# Side-chain replacements in a minibinder against ribosomal protein uL6

The target was uL6, a protein of the large ribosomal subunit from Synechococcus sp.

Target sequence: MSRIGKRPIPIPAKVSVAIDGRLVSVKGPKGELSRELPSGVVVTQEDGNIIVSRADESRLARQRHGLSRTLVANLVEGVDSGFQKRLEIIGVGYRAQVQGTTLILNVGYSNPVQIEPPEGIQFVVENNTNVVVSGISKEVVGNTAARIRAVRPPEPYKGKGIRYAGEVVLRKAGKTGKK

Its site consisted mostly of loops, against which a helical minibinder of 66 residues was modelled.

Starting design: DYEEFMREAEARLDPDEFLIFIEASGEAYGRLVQRAERGEISPEEGYDEWMAAARRAFERILRASQ

Here is the predicted structure of the unmutated complex.
């Protein structure tokens, strides 16, 4: 029996966990998720913690262990607290709104761009310029936020467009040809 | 010029093609921002590379629609 590193994932009080081999299912205040982990890992539950271990010391098991621990931690956090990503819309006349569940972006094109939320995703718009993407799947929240930003990345002079809060903007300083 | 190019792309591509274009252009932007954050390129170099990638995506999509 080899020594395998264990780093417990605490289970919040309002989250329940079911483990069936490599299938991990979680249920919490925000909803339910399940995920089948790759082979090469062992998942157990001990006194309010989830333990993800390597099945052996192979290189494949080591890679899958790190990924699997992150996936399980994200499942637990997602159903307990949820995930959010914030975007800022910069520019005079640029704005966002939600109609029903659909995000409507007015960002300088002839027609507004409409984005339907994937399953499990909610859009909230604050002050017509801050878009909050929320959901229980970290991956889907991140991918959805990336789709929104792609609609109009910041332009190089005044940063007009859509960016993540705190994102570095690709810029050209002092362009003399602009009239 | 950035704004003139984006207007041209919107006018010459149908709505579905335009969405494909902005997805490709936005992906390129995200990659180049990551490189700039790591110090691998300057923000100005990143902008120039992004505009080149966006123009290539536009031309590719426009030709496929014809």
């Amino acid at each position: 029996m080899s020594r395998i590193g264990k780093r417990p994932i605490p289970i919040p009080a309002k989250v329940s966990v079911a483990i069936d081999g490599r299938l991990v299912s979680v249920k919490g205040p925000k909803g339910e998720l399940s995920r089948e982990l790759p082979s090469g890992v062992v998942v157990t539950q001990e006194d309010g913690n989830i333990i993800v271990s390597r099945a052996d010391e192979s290189r494949l098991a080591r890679q899958r262990h790190g990924l699997s621990r992150t996936l399980v931690a994200n499942l637990v956090e997602g159903v307990d607290s949820g995930f959010q990503k914030r975007l800022e819309i910069i520019g005079v006349g640029y704005r966002a709104q939600v109609q029903g569940t659909t995000l409507i972006l007015n960002v300088g094109y002839s027609n507004p761009v409409q984005i339907e939320p994937p399953e499990g995703i909610q859009f909230v718009v604050e002050n017509n310029t801050n878009v909050v993407v929320s959901g229980i799947s970290k991956e889907v929240v991140g991918n959805t936020a990336a789709r929104i930003r792609a609609v109009r990345p910041p332009e190089p002079y005044k940063g007009k467009g859509i960016r993540y809060a705190g994102e570095v903007v690709l810029r050209k300083a002092g362009k003399t040809g602009k009239k | 010029d950035y704004e003139e190019f984006m207007r041209e792309a919107e006018a010459r591509l149908d709505p579905d093609e335009f969405l494909i274009f902005i997805e490709a252009s936005g992906e390129a932007y995200g990659r180049l921002v990551q490189r700039a954050e790591r110090g691998e390129i300057s923000p100005e170099e990143g902008y120039d590379e992004w505009m080149a990638a966006a123009r290539r995506a536009f031309e590719r999509i426009l030709r496929a629609s014809q």

Three stretches of the target formed the site: Tyr109 to Val113, the proline-rich Arg149 to Lys160, and Glu167 to Ala173. All structures and binding changes described here were predicted by computation, and none was observed experimentally.

## 1. Position 22

The first variant put leucine in place of the binder's Ile22, which rested against target Val151 from helix 2. The replacement was computed to be highly favorable and became the running best. Leucine touched the same residue, so the contacts did not explain the gain, although leucine generally suits a helix better than β-branched isoleucine.

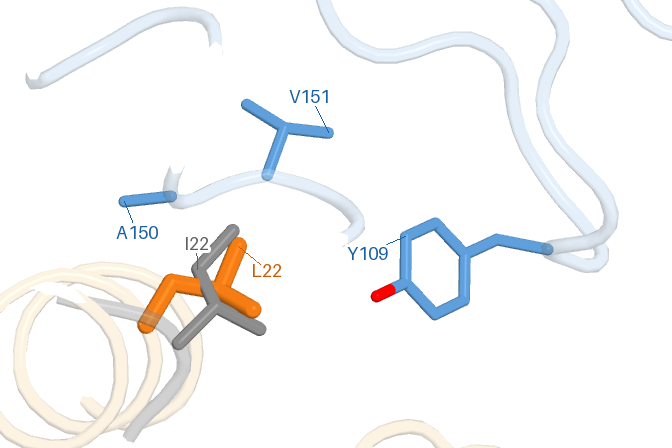
Leucine (orange) in place of Ile22 (gray), with target Tyr109, Ala150 and Val151 in blue. Each close-up shows one of several predicted models, with close polar atoms joined by dashes; the description keeps to bonds found in a majority of the models.

## 2. Position 2

Glutamine was tried in place of Tyr2, a helix 1 residue that hydrogen-bonded to the target's Pro153 backbone and lay against Glu155 and Pro156. This was expected to reduce affinity. Glutamine kept the hydrogen bond and the Glu155 contact but lost Pro156, suggesting that the ring covered this loop better.

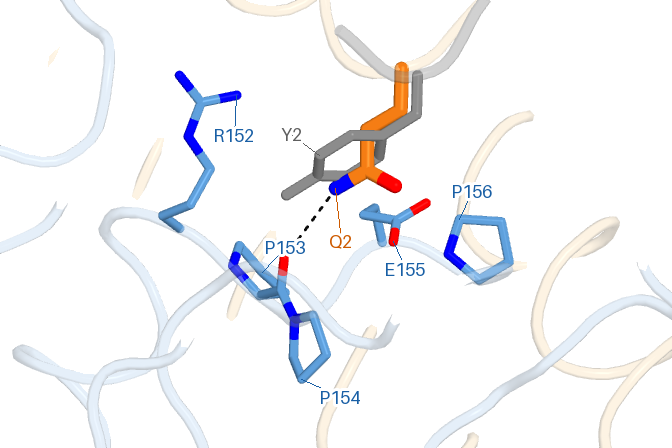
Glutamine in place of Tyr2, beside target Arg152 to Pro156.

## 3. Positions 2, 43 and 48

Glutamine in place of Tyr2 was combined with two helix 3 replacements: glutamine in place of Pro43, which grazed target Val169 to Arg171, and proline in place of Asp48, which formed a salt bridge with target Lys172. The combination was computed to be unfavorable. The salt bridge and the target Pro156 contact disappeared, while a backbone hydrogen bond with target Arg171 passed from binder Glu44 to Gln43. Proline may also have strained the helix.

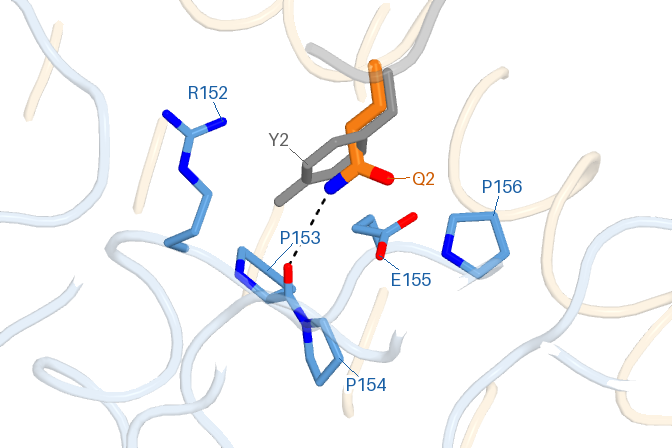
Glutamine in place of Tyr2, with target Pro153, Glu155 and Pro156.

## 4. Positions 2, 10 and 46

This variant carried phenylalanine in place of Tyr2, aspartate in place of Glu10 and arginine in place of Gly46. From helix 1, Glu10 had touched target Tyr109 and hydrogen-bonded to the Ser110 and Asn111 backbones; Gly46 had only brushed target Leu170. Affinity was expected to fall sharply. The binder shifted, Phe2 touched only target Pro153, Asp10 lost the Asn111 bond, and binder Tyr29 parted from Leu170. The share of each replacement was unresolved.

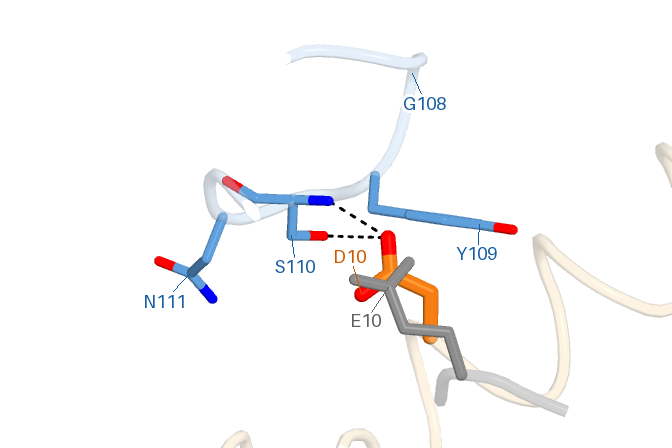
Aspartate in place of Glu10, beside target Gly108 to Asn111.

## 5. Position 10

Aspartate in place of Glu10, the partner of the target's Ser110 loop, was next examined alone. It was computed to be strongly unfavorable. Aspartate bonded to target Ser110 but no longer to the Asn111 backbone. With the charge unchanged, shorter reach was the likely cause.

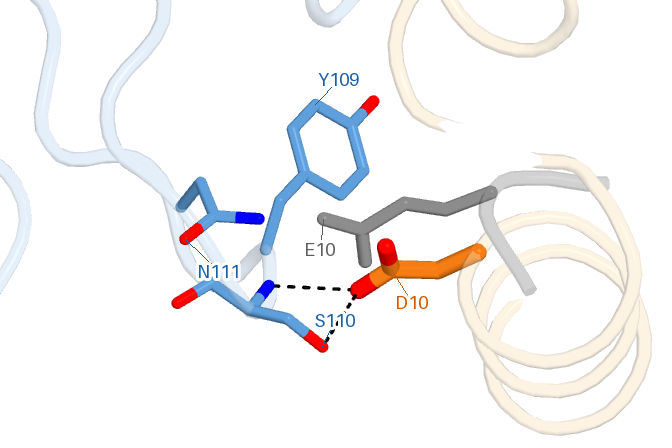
Aspartate in place of Glu10, with target Tyr109, Ser110 and Asn111.

## 6. Position 33

Serine was introduced in place of Val33, which sat against target Glu167 and Leu170 from helix 2. A reduction in affinity was expected. Serine exchanged these contacts for a hydrogen bond to the target's Val168 backbone, and binder Trp50 left target Pro153. The new bond apparently did not repay the lost packing in this setting.

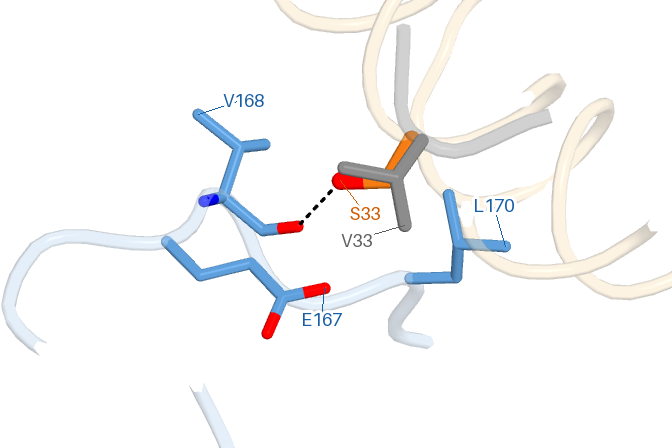
Serine in place of Val33, with target Glu167, Val168 and Leu170.

## 7. Position 47

Lysine went in place of Tyr47, whose ring lay against target Pro156, Leu170 and Lys172 from helix 3. The computed effect was very unfavorable, and the binder could not be placed reliably. Plausibly, a flexible cation near Lys172 could not substitute for a ring spanning two target stretches.

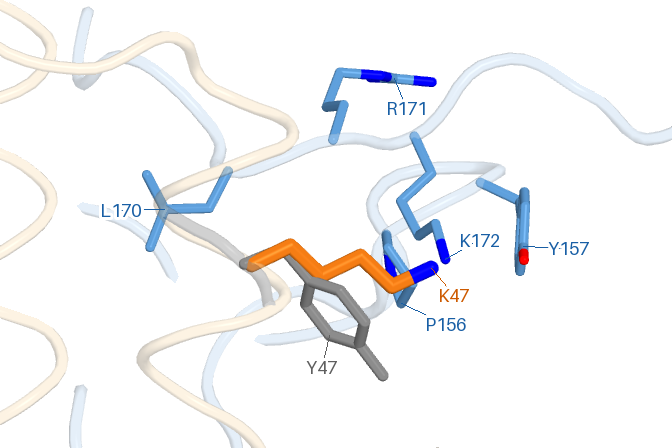
Lysine in place of Tyr47, laid onto the earlier design's pose, with target Pro156, Leu170 and Lys172.

## 8. Position 2

Arginine was put in place of Tyr2, on the target's Pro153 to Pro156 loop. This was expected to reduce affinity greatly. Arginine bonded to the target's Pro153 and Pro154 backbones but lost Pro156 and approached Arg152, while binder Trp50 lost its Pro153 contact. Charge repulsion and poorer packing probably outweighed the polar contacts gained here and elsewhere.

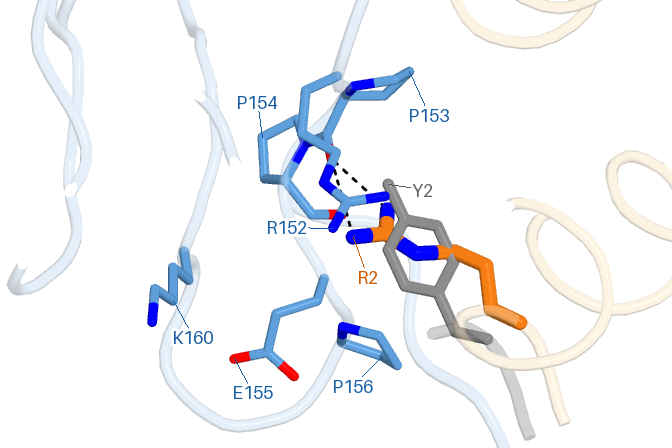
Arginine in place of Tyr2, with target Arg152 to Pro156 and Lys160.

## 9. Positions 10, 29 and 44

Asparagine in place of Glu10 accompanied arginine in place of Tyr29 and glutamine in place of Glu44. Tyr29, in helix 2, had covered target Arg149, Pro153, Pro154 and Leu170 and bonded to the Leu170 backbone; Glu44 had engaged target Arg171 and Lys172. Together they were computed to be highly unfavorable. No dependable binding arrangement emerged. Losing the central ring was a plausible cause, but that replacement was not isolated.

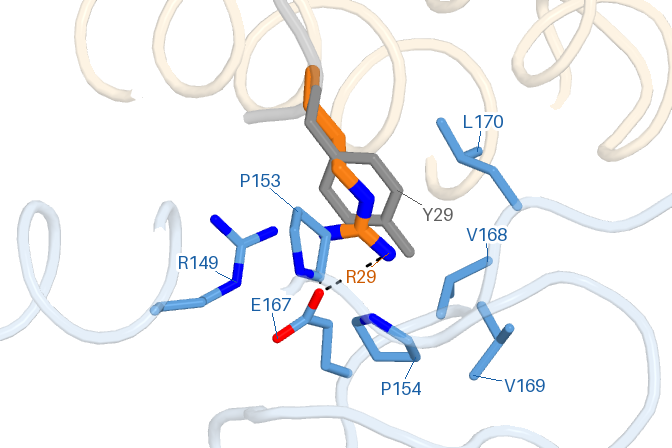
Arginine in place of Tyr29, with target Arg149, Pro153, Pro154 and Leu170.

## 10. Positions 2, 22 and 37

Arginine in place of Tyr2 was joined by methionine in place of Leu22 and arginine in place of Glu37. Leu22 had touched target Val151, and Glu37 target Val168. A large reduction in affinity was expected. Methionine added target Tyr109 and Val113 to its contacts, but Arg37 made only glancing contact and Arg2 again neared target Arg152. Arg2 alone might have accounted for the loss, leaving methionine's effect unknown.

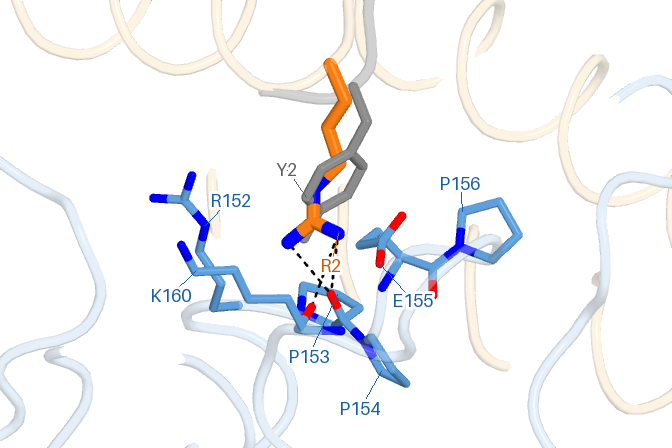
Arginine in place of Tyr2, beside target Arg152, Pro153, Glu155 and Lys160.

## 11. Positions 2, 27 and 33

Glutamine in place of Tyr2 and serine in place of Val33 were combined with alanine in place of Glu27, which had no lasting target contact. The variant was computed to be strongly unfavorable. Ala27 also stayed clear of the target, and packing against target Pro156, Glu167 and Leu170 was lost. The penalties of variants 2 and 6 may have accumulated.

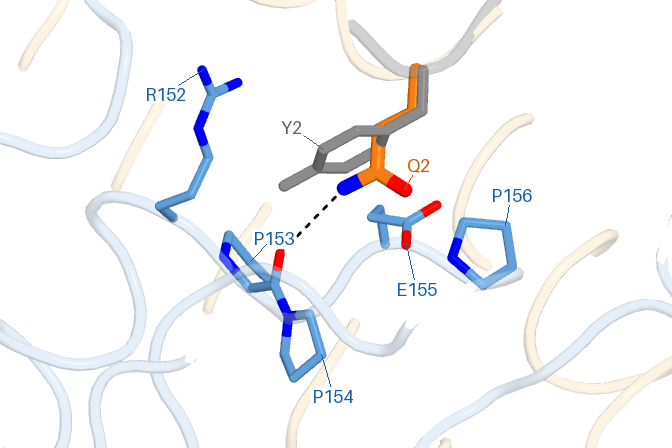
Glutamine in place of Tyr2, near target Arg152 to Pro156.

## 12. Position 26

Aspartate was tried in place of Gly26, where helix 2 lightly touched target Arg149 and Ala150. It was expected to reduce affinity severely, and the binder's position became uncertain. Despite the nearby positive charge, there was probably too little room for a carboxylate side chain.

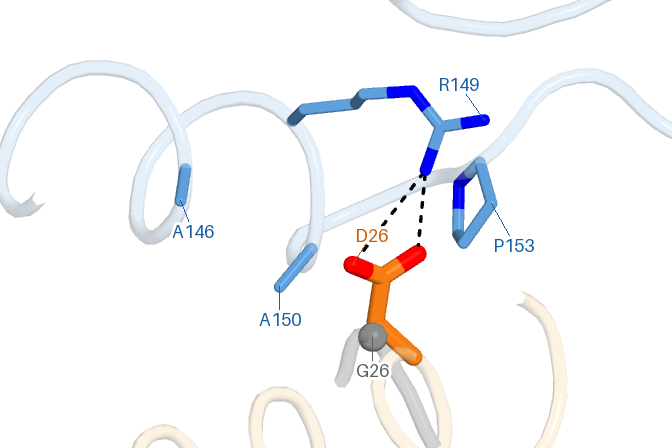
Aspartate in place of Gly26, with target Ala146, Arg149, Ala150 and Pro153.

## 13. Position 48

Alanine went in place of Asp48, the salt-bridge partner of target Lys172. The replacement was computed to be very unfavorable. Alanine made no persistent contact, and binder Glu44 lost both its backbone bond with target Arg171 and its Lys172 contact. The acid may have steadied this loop. Variant 3 had removed it at a smaller overall cost, perhaps because Gln43 supplied a bond to Arg171.

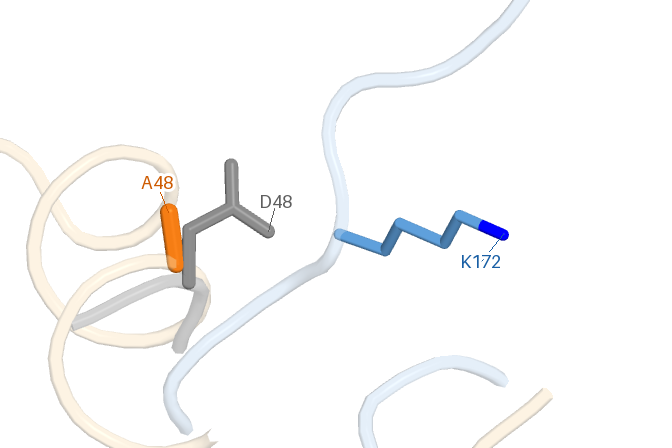
Alanine in place of Asp48, with target Lys172.

## 14. Positions 6, 15 and 33

This variant had tyrosine in place of Met6, tryptophan in place of Pro15 and serine in place of Val33. Met6 had touched target Tyr109 from helix 1, whereas Pro15, in helix 2, had no stable target contact. The combination was expected to enhance affinity, and all three replacements entered the running best.

Tyr6 retained the Tyr109 contact, Trp15 reached target Tyr109, Asn111 and Val113, and Ser33 bonded to the target's Val168 backbone. Binder Leu19 gained target Val113, and Leu22 moved from target Val151 to Tyr109. Since serine alone had been unfavorable, the gain probably came from the enlarged nonpolar cluster, although neither aromatic replacement was tested separately.

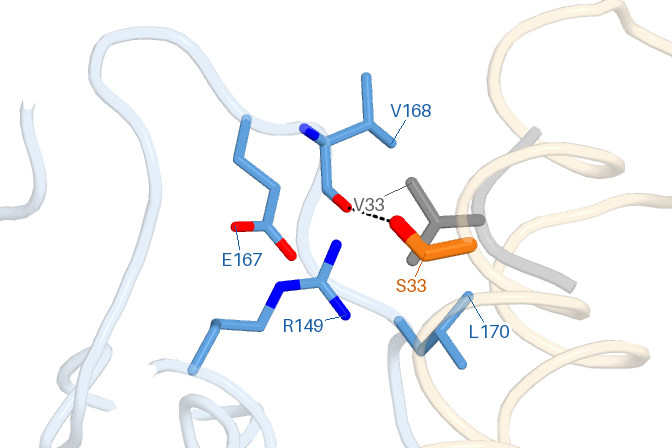
Serine in place of Val33, with target Arg149, Glu167, Val168 and Leu170.

## 15. Position 10

Arginine was put in place of Glu10, which now touched target Tyr109 and bonded to the backbone and side chain of Ser110. Against the new running best, this was computed to be unfavorable. Only the bond to the Ser110 side chain remained, suggesting that this backbone needed an acceptor, which arginine's side chain could not provide.

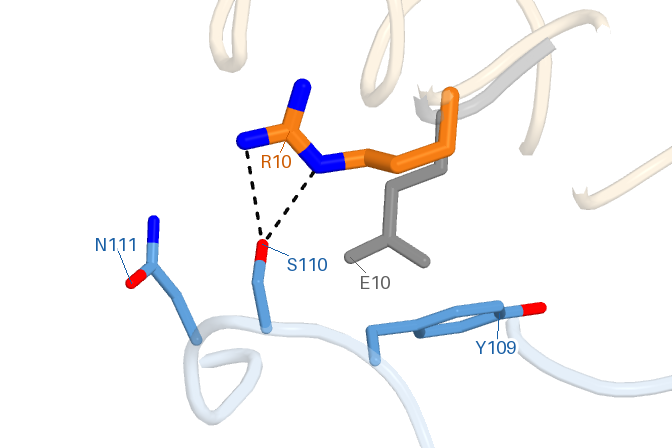
Arginine in place of Glu10, with target Tyr109, Ser110 and Asn111.

## The resulting design and the preferences of the site

The best design overall was variant 14, which carried Tyr6, Trp15, Leu22 and Ser33. Its interface was modelled with confidence, and its predicted affinity was far better than that of the starting design.

Final design: DYEEFYREAEARLDWDEFLIFLEASGEAYGRLSQRAERGEISPEEGYDEWMAAARRAFERILRASQ

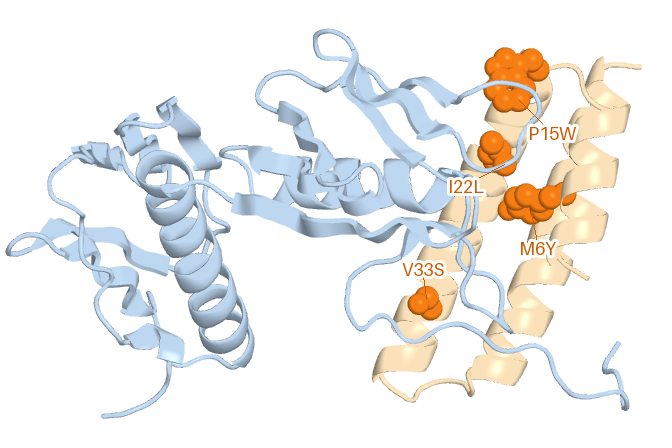
The final complex, with the target pale blue, the binder pale orange and the side chains that differ from the start as orange spheres.

The predictions favored a binder that laid aromatic rings over the target's proline-rich stretch, using Tyr2, Tyr29, Tyr47 and Trp50, with Tyr29 and Tyr47 also reaching target Leu170. Single replacements supported tyrosine at positions 2 and 47. Around target Tyr109 and Val113, the favored surface was aromatic and aliphatic, comprising binder Tyr6, Trp15, Phe18, Leu19 and Leu22, of which only Leu22 was shown to help alone.

Among polar binder residues, the predictions favored glutamate at position 10, facing target Ser110, and aspartate over alanine at 48, although its salt bridge was not among the final contacts. Serine at 33 was acceptable only alongside the new aromatic residues. The changes to avoid were shortening Glu10, putting aspartate in place of Gly26, putting glutamine in place of Tyr2, and introducing positive charge at positions 2, 10 or 47.